A flat, mixed patch on a protein surface poses an awkward chemical problem. Greasy side chains sit beside charged ones, and stretches of exposed backbone run between them. A binder has to fill the greasy parts, answer the charges, and satisfy the backbone, all with a few loops. The target here is pyridoxamine 5'-phosphate oxidase from Geodermatophilaceae, a member of the enzyme family that makes the active form of vitamin B6. The binder is a nanobody, a single antibody domain that makes most of its contacts through three loops, CDR1, CDR2 and CDR3.

Nobody measured binding here: the structures and the effects of every mutation are a prediction model's output.

Target sequence: MPTTDPDRRHEALVREDCLRLLATTAIGRLAYTQAALPVVRPVSFSLDGDEVLIPATPGSPLLGAVRGSVVAFEADAYDAIARTGWTVTVIGPSRVLGGLPRPDLCLIAVHQGLVRGWRTCAPPLG

Starting nanobody: QVQLVESGGSLVQPGGSLRLSCAASGRTISNFNMGWFRQAPGKEREFVAAIRFVDDETNYADSAKGRFTLSRDNTKNTVYLQMNSLKPDDTAVYYCAAQYKFWTDLGPEYFDYWGQGTQVTVSS

Predicted structure:
């Protein structure tokens, strides 16, 4: 989300609006620490209850890095013509779920602890 | 939590039509792939139709293809199954189901939420 656009204003979103906006998109970014380095990775996701669910491959180093850690998840949408959009960030502890019907898949569950969002708007007429 | 409530099941004559509805609450269905399954007495629950969240791509069982049409209205948080040219073999309890959007398999074990079902009876 271009929160740095000098021609645009940002309005904070309430949690309910943030979660509603997250439901309209399929791809986000997971931010976490791996080997003492910050990592940002595009991910598919779904919402379920108070969690963000992210599919992952069993045996991936991602799983060890996020298990039991506080991570950040972000999704956004941006209209490049209007230069408006939104971003939502979820910060919370993560856990790894197994036992899925597909043995080639695990889920990362990020608790929706802190949910912050911003809408980028056109400047007021003035 | 998604709660799914089917409606529209009834008794119809062979060759008749019905439209089933599945109203969702608790969550928006735009976050799920949606499907319909059915179970006749003494038989296993079987796939009927599914619609994908992203592109509204539809998949139909061979027994439904050409006769049933699945559609979605995200503004009403509802999916519909239009059933035409009904046959006695279509008699079953019809279940609405929701699948997280990252699943691609259509087996019933890949559907995460289920409705209570609505009875469709096609009398001979």
């Amino acid at each position: 989300m271009p929160t740095t656009d000098p021609d645009r204003r940002h309005e904070a979103l309430v949690r309910e609006d943030c979660l509603r906006l997250l439901a309209t998109t399929a791809i986000g970014r997971l931010a976490y620490t791996q080997a003492a380095l910050p990592v940002v990775r595009p991910v598919s996701f779904s919402l379920d209850g108070d969690e963000v669910l992210i599919p992952a491959t069993p045996g991936s180093p991602l799983l060890g890095a996020v298990r039991g850690s506080v991570v950040a998840f972000e999704a956004d949408a941006y209209d490049a013509i209007a230069r408006t959009g939104w971003t939502v960030t979820v910060i919370g502890p993560s856990r790894v779920l197994g036992g899925l019907p597909r043995p080639d898949l695990c889920l990362i569950a990020v608790h929706q602890g802190l949910v912050r969002g911003w809408r980028t708007c056109a400047p007021p007429l003035g | 939590q998604v709660q799914l409530v089917e409606s529209g099941g009834s008794l119809v004559q062979p060759g008749g039509s019905l439209r089933l509805s599945c109203a969702a609450s608790g969550r928006t269905i735009s976050n799920f792939n949606m499907g319909w399954f059915r179970q006749a007495p003494g038989k296993e629950r079987e796939f009927v139709a599914a619609i994908r969240f992203v592109d509204d791509e539809t998949n139909y069982a061979d027994s439904a293809k050409g006769r049933f049409t699945l559609s979605r209205d995200n503004t009403k948080n509802t999916v519909y199954l239009q059933m035409n040219s009904l046959k006695p073999d279509d008699t079953a309890v019809y279940y609405c189901a929701a699948q997280y959007k990252f699943w691609t398999d259509l087996g019933p074990e890949y559907f995460d939420y289920w409705g209570q079902g609505t009875q469709v009876t096609v009398s001979s």

Residues are numbered sequentially along each chain. In the starting model, the nanobody's CDR3 did most of the work. Its Phe102 lay against the target's Phe45, Ser46, Pro55 and Leu107, while its Trp103 covered the target's Leu100, Pro101, Arg102 and Leu105. The nanobody's Lys101 hydrogen-bonded to the backbone of the target's Thr25, and its Tyr100 and Tyr113 both hydrogen-bonded to the target's Asp48. From CDR1, Arg27 reached the backbone of the target's Leu47, and from CDR2, Phe53 rested on the target's Thr25 and Ala26. Each mutant below is compared with the parent sequence, meaning the best design so far.

## p.Asn31Ser, p.Phe32Lys and p.Tyr110Thr

This mutant changed two CDR1 residues and one in CDR3. In the parent sequence, Asn31 only grazed the target's Ala23, Ser46 and Leu47, Phe32 had no steady contact, and Tyr110 lay on the target's Arg102.

The triple mutant was a poorer predicted binder, so the parent sequence stayed.

The model did not settle on a trustworthy placement, so no new contacts can be described. Tyr110 gave up a large aromatic surface for a small side chain, which may have cost something, but the three mutations cannot be separated.

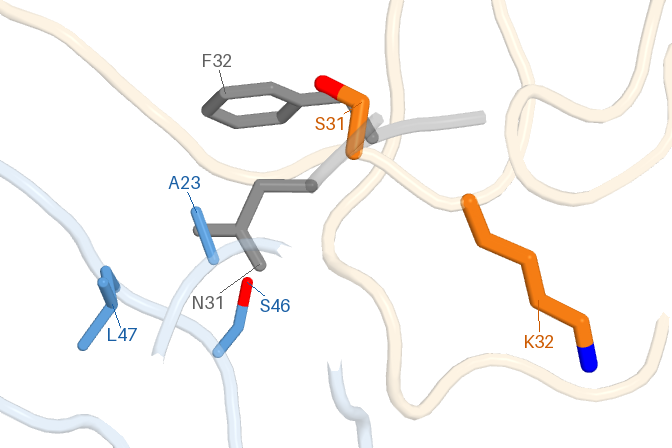
Close-up of p.Asn31Ser and p.Phe32Lys, with the old side chains in gray, the new ones in orange, and the target's Ala23, Ser46 and Leu47 in blue. These views use one predicted model apiece and draw its polar contacts as dashes; the discussion ignores those that don't recur across predictions.

## p.Phe102Leu

Phe102, in CDR3, sat against the target's Phe45, Ser46, Pro55 and Leu107, a mostly greasy surface. The mutation kept the side chain hydrophobic but removed its ring.

The result was a poorer predicted binder, and the parent sequence was kept.

No reliable pose came with it. Leucine is smaller than phenylalanine and not aromatic, so it probably filled this greasy surface less well.

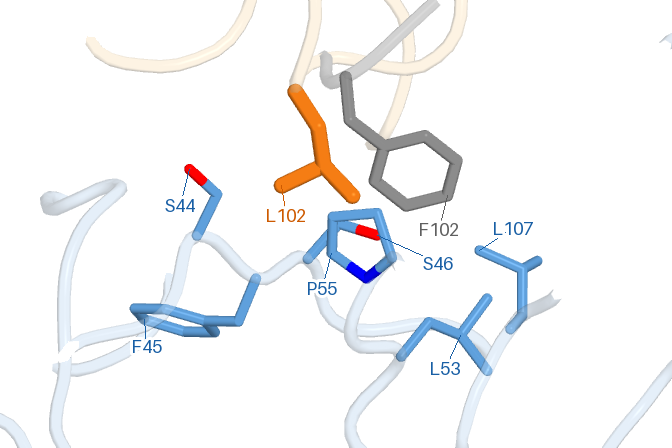
Close-up of p.Phe102Leu with the target's Ser44, Phe45, Ser46, Leu53, Pro55 and Leu107.

## p.Tyr100Asn

Tyr100, next to Lys101 in CDR3, touched the target's Ser46, Asp48 and Leu53 and hydrogen-bonded to Asp48. Asparagine is also polar, but much shorter.

As a predicted binder, this mutant was poorer than the parent sequence, which remained in place.

Its placement was too uncertain to read contacts from. A likely reason is size: asparagine may be too short to cover what tyrosine covered.

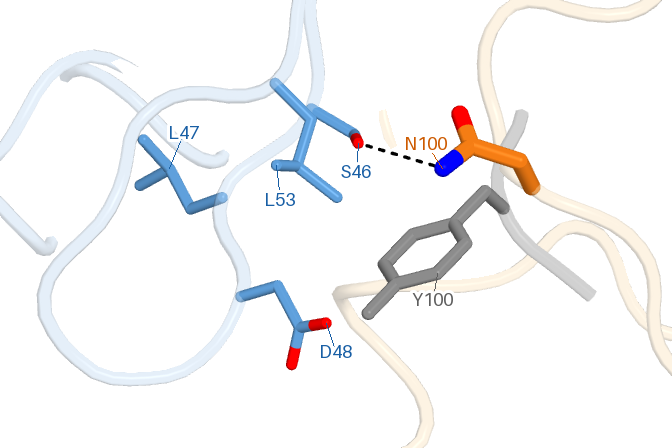
Close-up of p.Tyr100Asn with the target's Ser46, Leu47, Asp48 and Leu53.

## p.Phe32Leu, p.Tyr100His and p.Thr104Ser

Here the nanobody's Tyr100, with its contacts to the target's Ser46, Asp48 and Leu53, became histidine. Phe32 in CDR1 and Thr104 in CDR3, neither of which had a steady contact with the target, changed as well.

The mutant was about as good a predicted binder as the parent sequence, which was therefore retained.

His100 still touched the same three target residues, but its hydrogen bond went to Ser46 instead of Asp48. Leu32 and Ser104 made no steady contact. Histidine is polar and fairly large, which probably let it stand in for tyrosine, though the other two mutations may have had effects of their own.

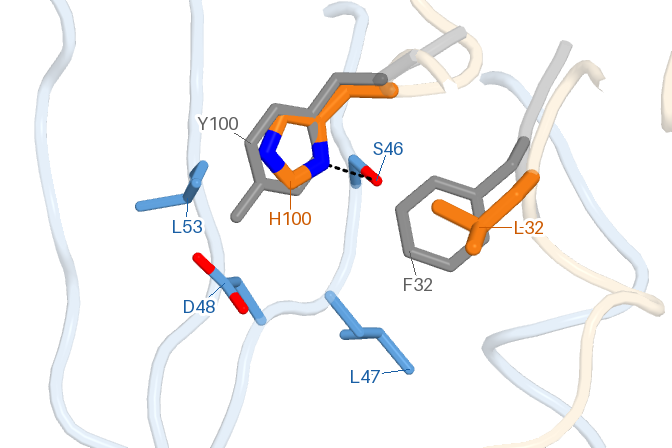
Close-up of p.Phe32Leu and p.Tyr100His with the target's Ser46, Leu47, Asp48 and Leu53.

## p.Tyr100Arg

The same CDR3 position, still tyrosine in the parent sequence, was changed to arginine. On paper, a positive charge near the target's Asp48 looks attractive.

The model rated it a poorer predicted binder, and the parent sequence did not change.

With no dependable pose, the contacts are unknown. Opposite charge was evidently not enough in the prediction, perhaps because a long charged side chain suits the neighboring Ser46 and Leu53 of the target less well.

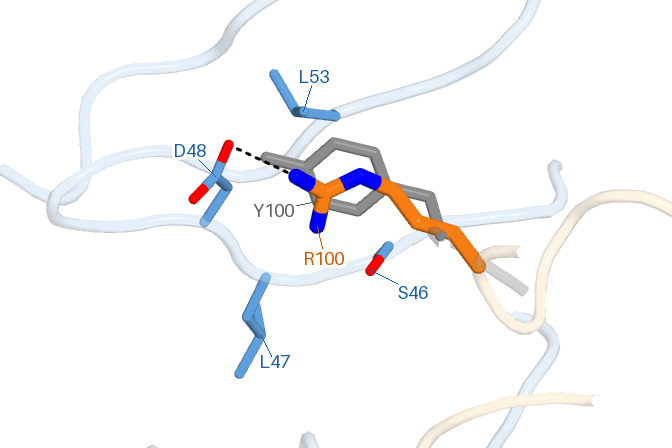
Close-up of p.Tyr100Arg with the target's Ser46, Leu47, Asp48 and Leu53.

## p.Phe102Val

Phe102 was replaced again, this time by valine, a still smaller hydrophobic residue. The surface at stake was the same: the target's Phe45, Ser46, Pro55 and Leu107.

This was a poorer predicted binder, so Phe102 stayed in the parent sequence.

The model gave no clear placement. The likely explanation is lost bulk: valine is greasy, but it has far less surface than phenylalanine.

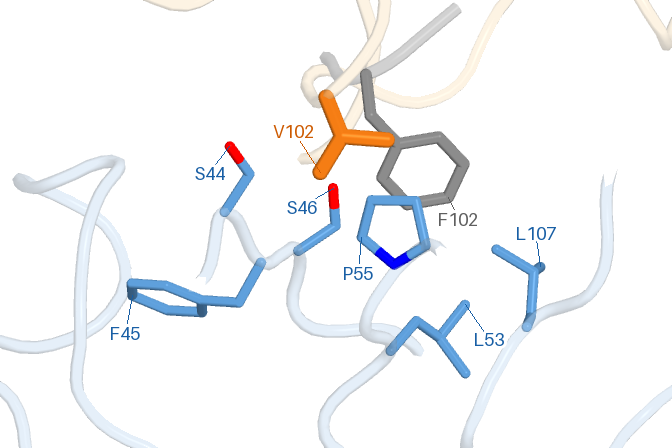
Close-up of p.Phe102Val with the target's Ser44, Phe45, Ser46, Leu53, Pro55 and Leu107.

## p.Asn31Lys

Asn31, in CDR1, made only slight contact with the target's Ala23, Ser46 and Leu47. Lysine is longer and adds a positive charge.

The mutant turned out to be a poorer predicted binder, and the parent sequence held.

No trusted pose was available. The old contacts were too light to explain the loss, though lysine does put a charge where a neutral side chain had been.

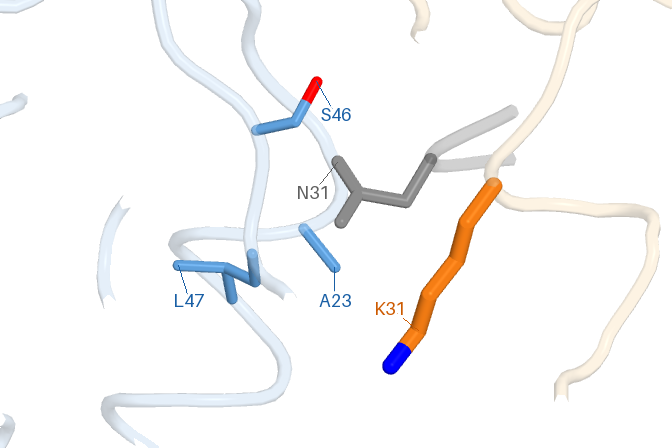
Close-up of p.Asn31Lys with the target's Ala23, Ser46 and Leu47.

## p.Tyr100Gln

Tyr100 still touched the target's Ser46, Asp48 and Leu53, with a hydrogen bond to Asp48. Glutamine swaps the ring for a flexible, uncharged amide, one carbon longer than asparagine.

This mutant was a better predicted binder and became the parent sequence, carrying Gln100 forward.

Gln100 kept all three contacts and hydrogen-bonded to both Ser46 and Asp48. Elsewhere, the nanobody's Arg27 no longer lay against the target's Asp48, nor Trp103 against its Arg102. A neutral polar side chain of this length probably suits a spot with two polar target residues.

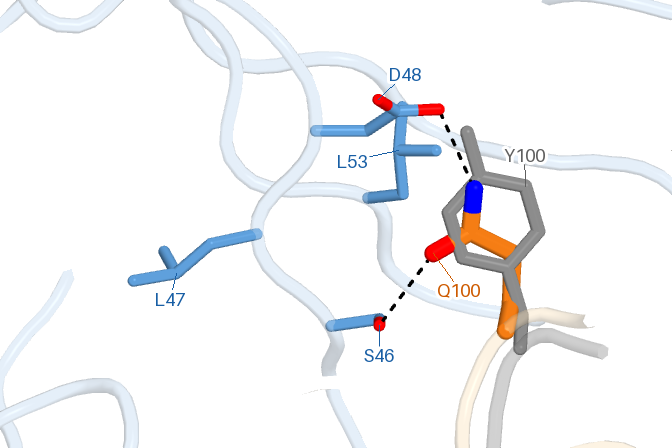
Close-up of p.Tyr100Gln with the target's Ser46, Leu47, Asp48 and Leu53.

## p.Tyr113Trp

Tyr113, near the end of CDR3, rested on the target's Asp48 and hydrogen-bonded to it. Tryptophan is aromatic too, but bulkier and without the hydroxyl group.

It was a far poorer predicted binder, leaving the parent sequence as it was.

The model offered no firm pose. The extra bulk, the missing hydroxyl, or both may have spoiled the fit beside Asp48.

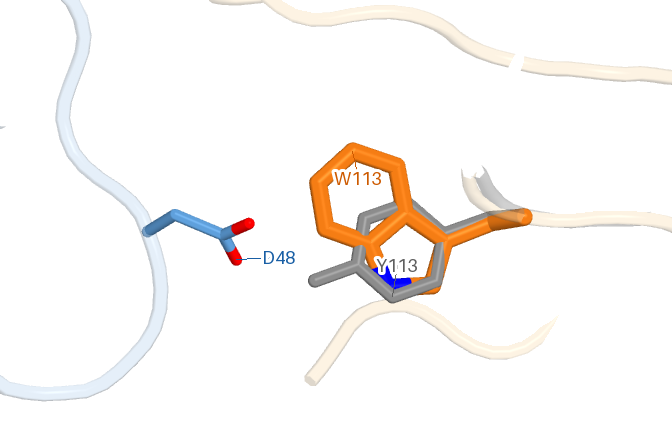
Close-up of p.Tyr113Trp, laid onto the earlier design's pose, with the target's Asp48.

## p.Ser30Arg, p.Phe32Tyr and p.Leu106Trp

Two mutations fell in CDR1 and one in CDR3. Ser30 had merely brushed the target's Ala23, while Phe32 and Leu106 had no steady contact.

Together they gave a better predicted binder. Arg30, Tyr32 and Trp106 joined Gln100 in the parent sequence.

Arg30 now lay against the target's Ala23, and Tyr32 hydrogen-bonded to its Asp48. Trp106 still touched nothing steadily. The nanobody's Lys101 gained a hydrogen bond to the backbone of the target's Leu22, while its Asp105 lost a salt bridge with the target's Arg102. Tyrosine's added hydroxyl plausibly helped near Asp48, but the gain belongs to the set, not to any one mutation.

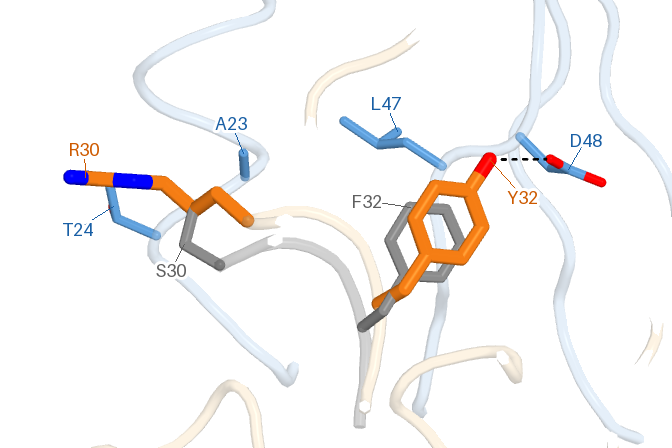
Close-up of p.Ser30Arg and p.Phe32Tyr with the target's Ala23, Thr24, Leu47 and Asp48.

## p.Arg27Glu, p.Tyr110Leu and p.Tyr113Thr

In the new parent sequence, Arg27 of CDR1 formed a salt bridge with the target's Asp48 and touched Gly49. In CDR3, Tyr110 covered the target's Pro101 and Arg102, and Tyr113 hydrogen-bonded to Asp48.

The combination was a far poorer predicted binder, and none of it was kept.

Leu110 held on to Pro101 and Arg102, but Glu27 and Thr113 made no steady contact. The nanobody's Tyr32 and Gln100 also lost their hydrogen bonds to Asp48. Glutamate puts a negative charge near a negative target residue, a probable contributor, although the mutations were not tested apart.

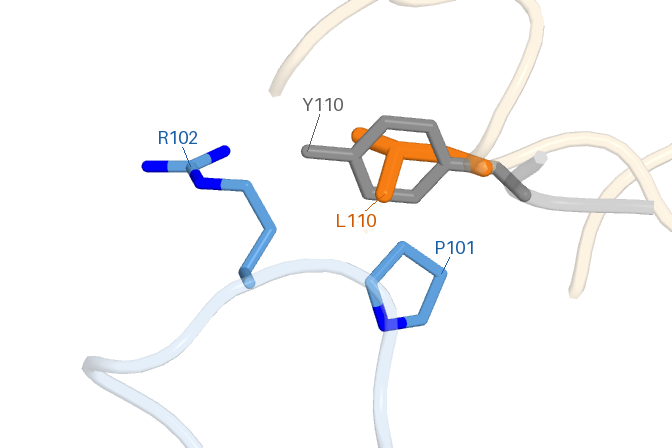
Close-up of p.Tyr110Leu with the target's Pro101 and Arg102.

## p.Asp55Gly

Asp55 sat in CDR2 and had no steady contact with the target. The mutation removed its negatively charged side chain entirely.

The mutant was a far better predicted binder. It became the parent sequence, adding Gly55 to the earlier changes.

Gly55 touched nothing either. The nanobody's Trp103 regained contact with the target's Arg102, while Lys101 lost a hydrogen bond to the backbone of the target's Ala23. These small shifts do not explain so large an effect, and its cause remains open.

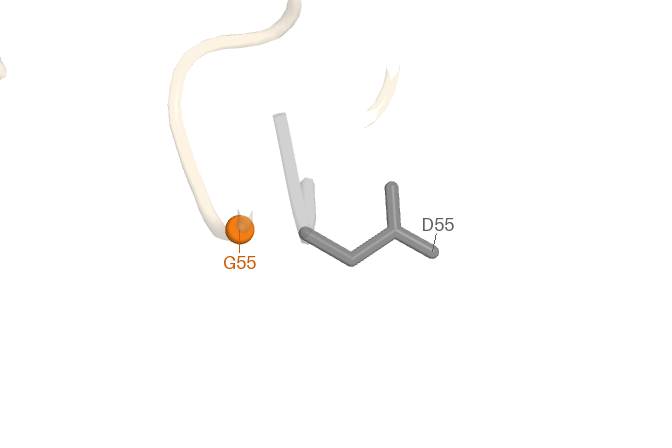
Close-up of p.Asp55Gly, where no target residue is close enough to be drawn.

## p.Lys101Arg

Lys101, in CDR3, hydrogen-bonded to the backbone of the target's Leu22 and Thr25 and lay against Phe45 and Ser46. Its own backbone also hydrogen-bonded to Ser46. Arginine keeps the positive charge on a larger head group.

The two were about equal as predicted binders, so lysine stayed in the parent sequence.

Arg101 bonded to the backbone of the target's Ala23, Thr25 and Phe45 and kept the other contacts, while the nanobody's Phe53 lost its touch on Thr25. Both side chains are long and positively charged, which probably explains why one could replace the other.

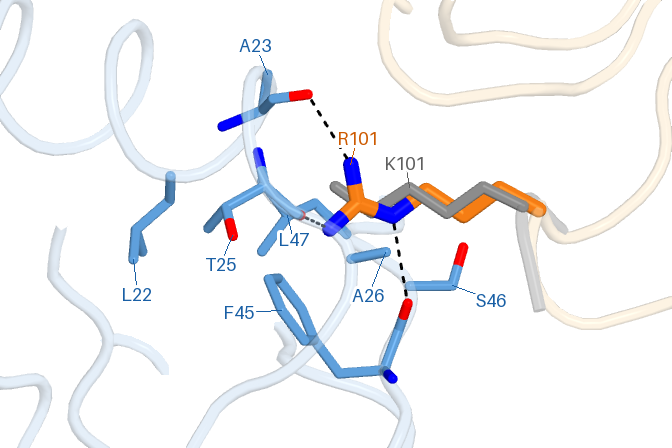
Close-up of p.Lys101Arg with the target's Leu22, Ala23, Thr25, Ala26, Phe45, Ser46 and Leu47.

## p.Phe102Tyr

By now Phe102 touched the target's Leu53 as well as Phe45, Ser46, Pro55 and Leu107. Tyrosine keeps the ring and adds a hydroxyl group.

It proved a far poorer predicted binder, and Phe102 was retained.

Tyr102 kept every contact but Leu53, and its backbone gained a hydrogen bond to Ser46. Around it, the nanobody's Gln100 lost Leu53, Trp103 lost Leu100, and Glu109 lost Pro101. A polar hydroxyl probably sits badly among so many greasy neighbors.

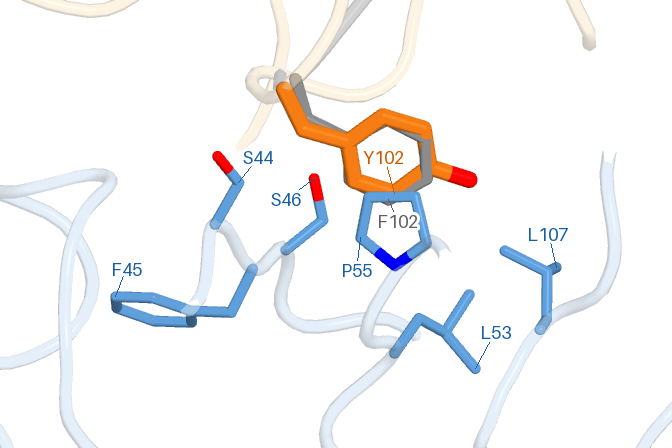
Close-up of p.Phe102Tyr with the target's Ser44, Phe45, Ser46, Leu53, Pro55 and Leu107.

## p.Gln100Tyr, p.Lys101Arg and p.Phe102Trp

Three neighboring CDR3 residues changed at once. Gln100 had hydrogen bonds to the target's Ser46 and Asp48, Lys101 held the backbone of Leu22 and Thr25, and Phe102 filled the greasy surface around Phe45 and Leu53.

This was a far poorer predicted binder than the parent sequence, which stood.

Tyr100 kept only Leu53 and lost both hydrogen bonds. Arg101 still gripped the target's backbone, and Trp102 touched everything Phe102 had. Since p.Lys101Arg alone had been neutral, suspicion falls on the other two mutations, perhaps through the lost polar contacts or tryptophan's extra bulk.

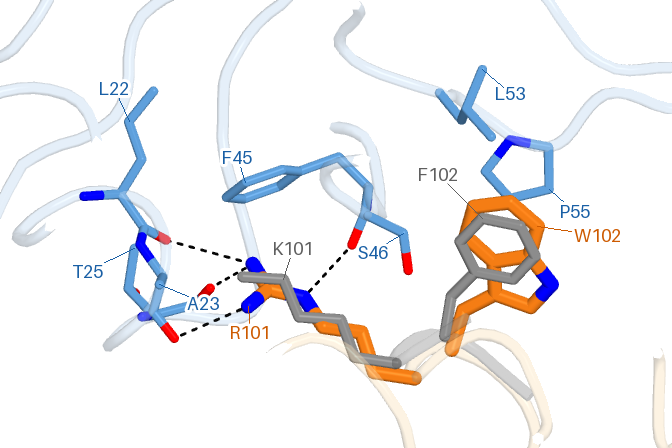
Close-up of p.Lys101Arg and p.Phe102Trp with the target's Leu22, Ala23, Thr25, Phe45, Ser46, Leu53 and Pro55.

## p.Asn31Thr

Asn31 now lay against the target's Leu47. Threonine is similar in size and also uncharged, but it has a hydroxyl and a methyl group in place of the amide.

The mutant was a far poorer predicted binder, so Asn31 remained.

No confident placement was found. The single contact with Leu47 does not account for the size of the drop. The amide itself may matter here, since it is what every replacement tried at this position lacked.

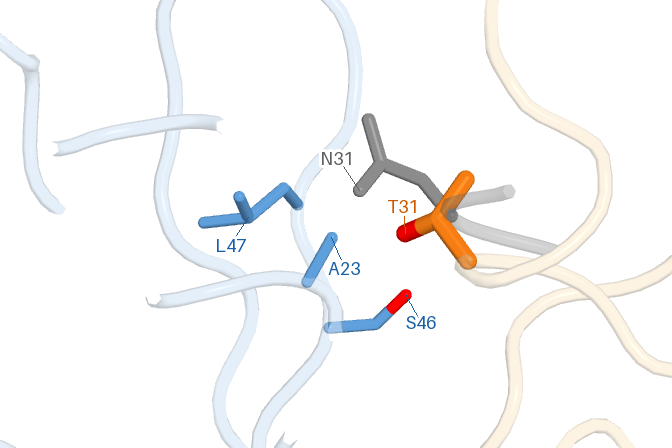
Close-up of p.Asn31Thr with the target's Ala23, Ser46 and Leu47.

## p.Phe102Met

Phe102 still covered the target's Phe45, Ser46, Leu53, Pro55 and Leu107. Methionine is long, flexible and hydrophobic, but not aromatic.

It made a far poorer predicted binder, and the parent sequence was unchanged.

The pose was again unreliable. Greasiness alone did not seem to suffice, and the flat ring is the likeliest missing feature.

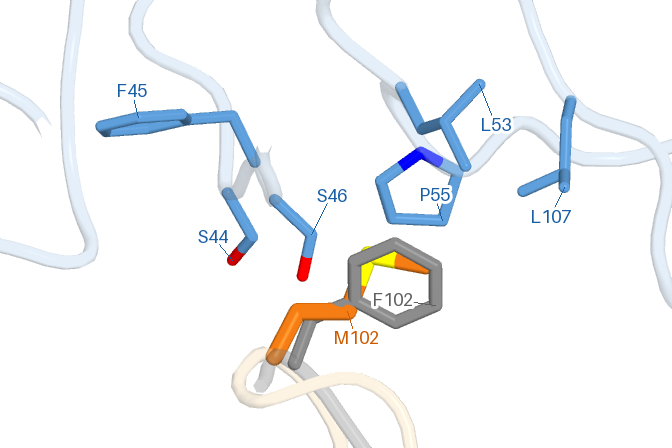
Close-up of p.Phe102Met with the target's Ser44, Phe45, Ser46, Leu53, Pro55 and Leu107.

## p.Tyr32Lys

Tyr32, in CDR1, rested on the target's Asp48 and hydrogen-bonded to it. Lysine offers the opposite charge to Asp48 but no ring.

The outcome was a far poorer predicted binder, and Tyr32 stayed.

The new contacts could not be resolved. Charge attraction apparently did not make up for the loss of tyrosine's aromatic, hydroxyl-bearing side chain.

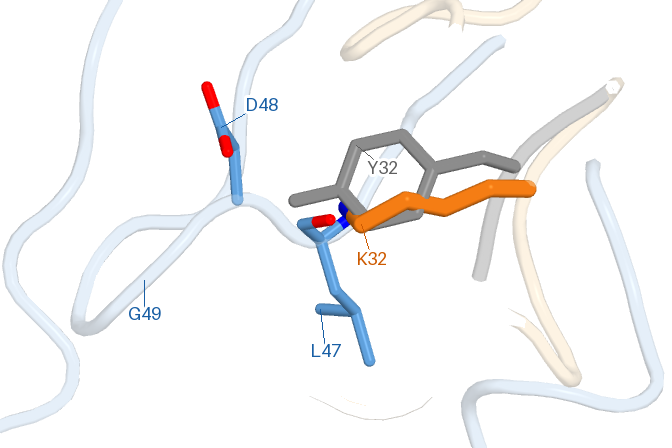
Close-up of p.Tyr32Lys, laid onto the earlier design's pose, with the target's Leu47, Asp48 and Gly49.

## The final design

The best design overall was the p.Asp55Gly mutant, which also carries p.Ser30Arg, p.Phe32Tyr, p.Tyr100Gln and p.Leu106Trp. It was a far better predicted binder than the starting nanobody, with a confidently modelled interface.

Final sequence: QVQLVESGGSLVQPGGSLRLSCAASGRTIRNYNMGWFRQAPGKEREFVAAIRFVGDETNYADSAKGRFTLSRDNTKNTVYLQMNSLKPDDTAVYYCAAQQKFWTDWGPEYFDYWGQGTQVTVSS

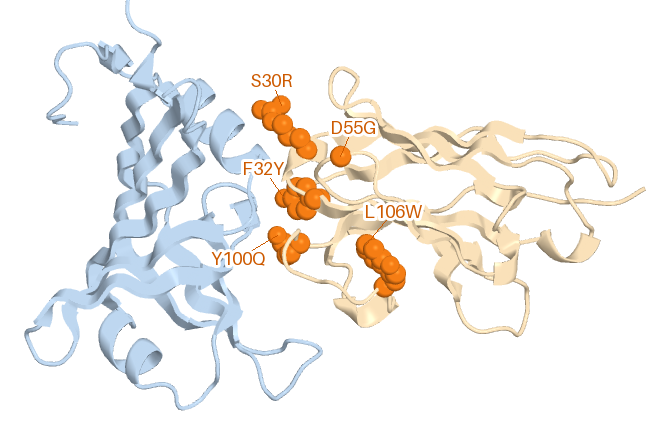
The whole final complex, with the target in pale blue, the nanobody in pale orange, and the side chains that differ from the start as orange spheres.

## What this target wants from a binder

The predictions favor a CDR3 that brings a different chemistry at each step. At 102 they favor phenylalanine: leucine, valine, methionine and tyrosine all did worse alone, and tryptophan did worse in company. The greasy patch around the target's Phe45, Leu53, Pro55 and Leu107 seems to want a ring without a polar group. At 100, beside the target's Ser46 and Asp48, a neutral polar side chain of glutamine's length did best, while asparagine and arginine are best avoided. At 101, a long positive side chain that reaches the target's exposed backbone is favored, and lysine and arginine served equally well.

The target's Asp48 is the polar center of the site. The predictions favor tyrosine at 113, not tryptophan, and tyrosine at 32, not lysine. Arg27 forms a salt bridge with Asp48, and glutamate there looks unwise, though it was only tried alongside other mutations. Asparagine at 31 is worth keeping, even though its contacts do not show why.

Some advice is less certain. Arg30 and Trp106 arrived together with Tyr32, so their separate value is unknown, and Arg30 lies close to the target's Arg20, which has the same charge. Glycine at 55 is strongly favored over aspartate, for reasons the contacts do not reveal. Phe53 and Trp103 cover the target's Thr25 and Ala26 and its Leu100 to Arg102 stretch, but neither was ever mutated, so their importance is inferred from contacts alone.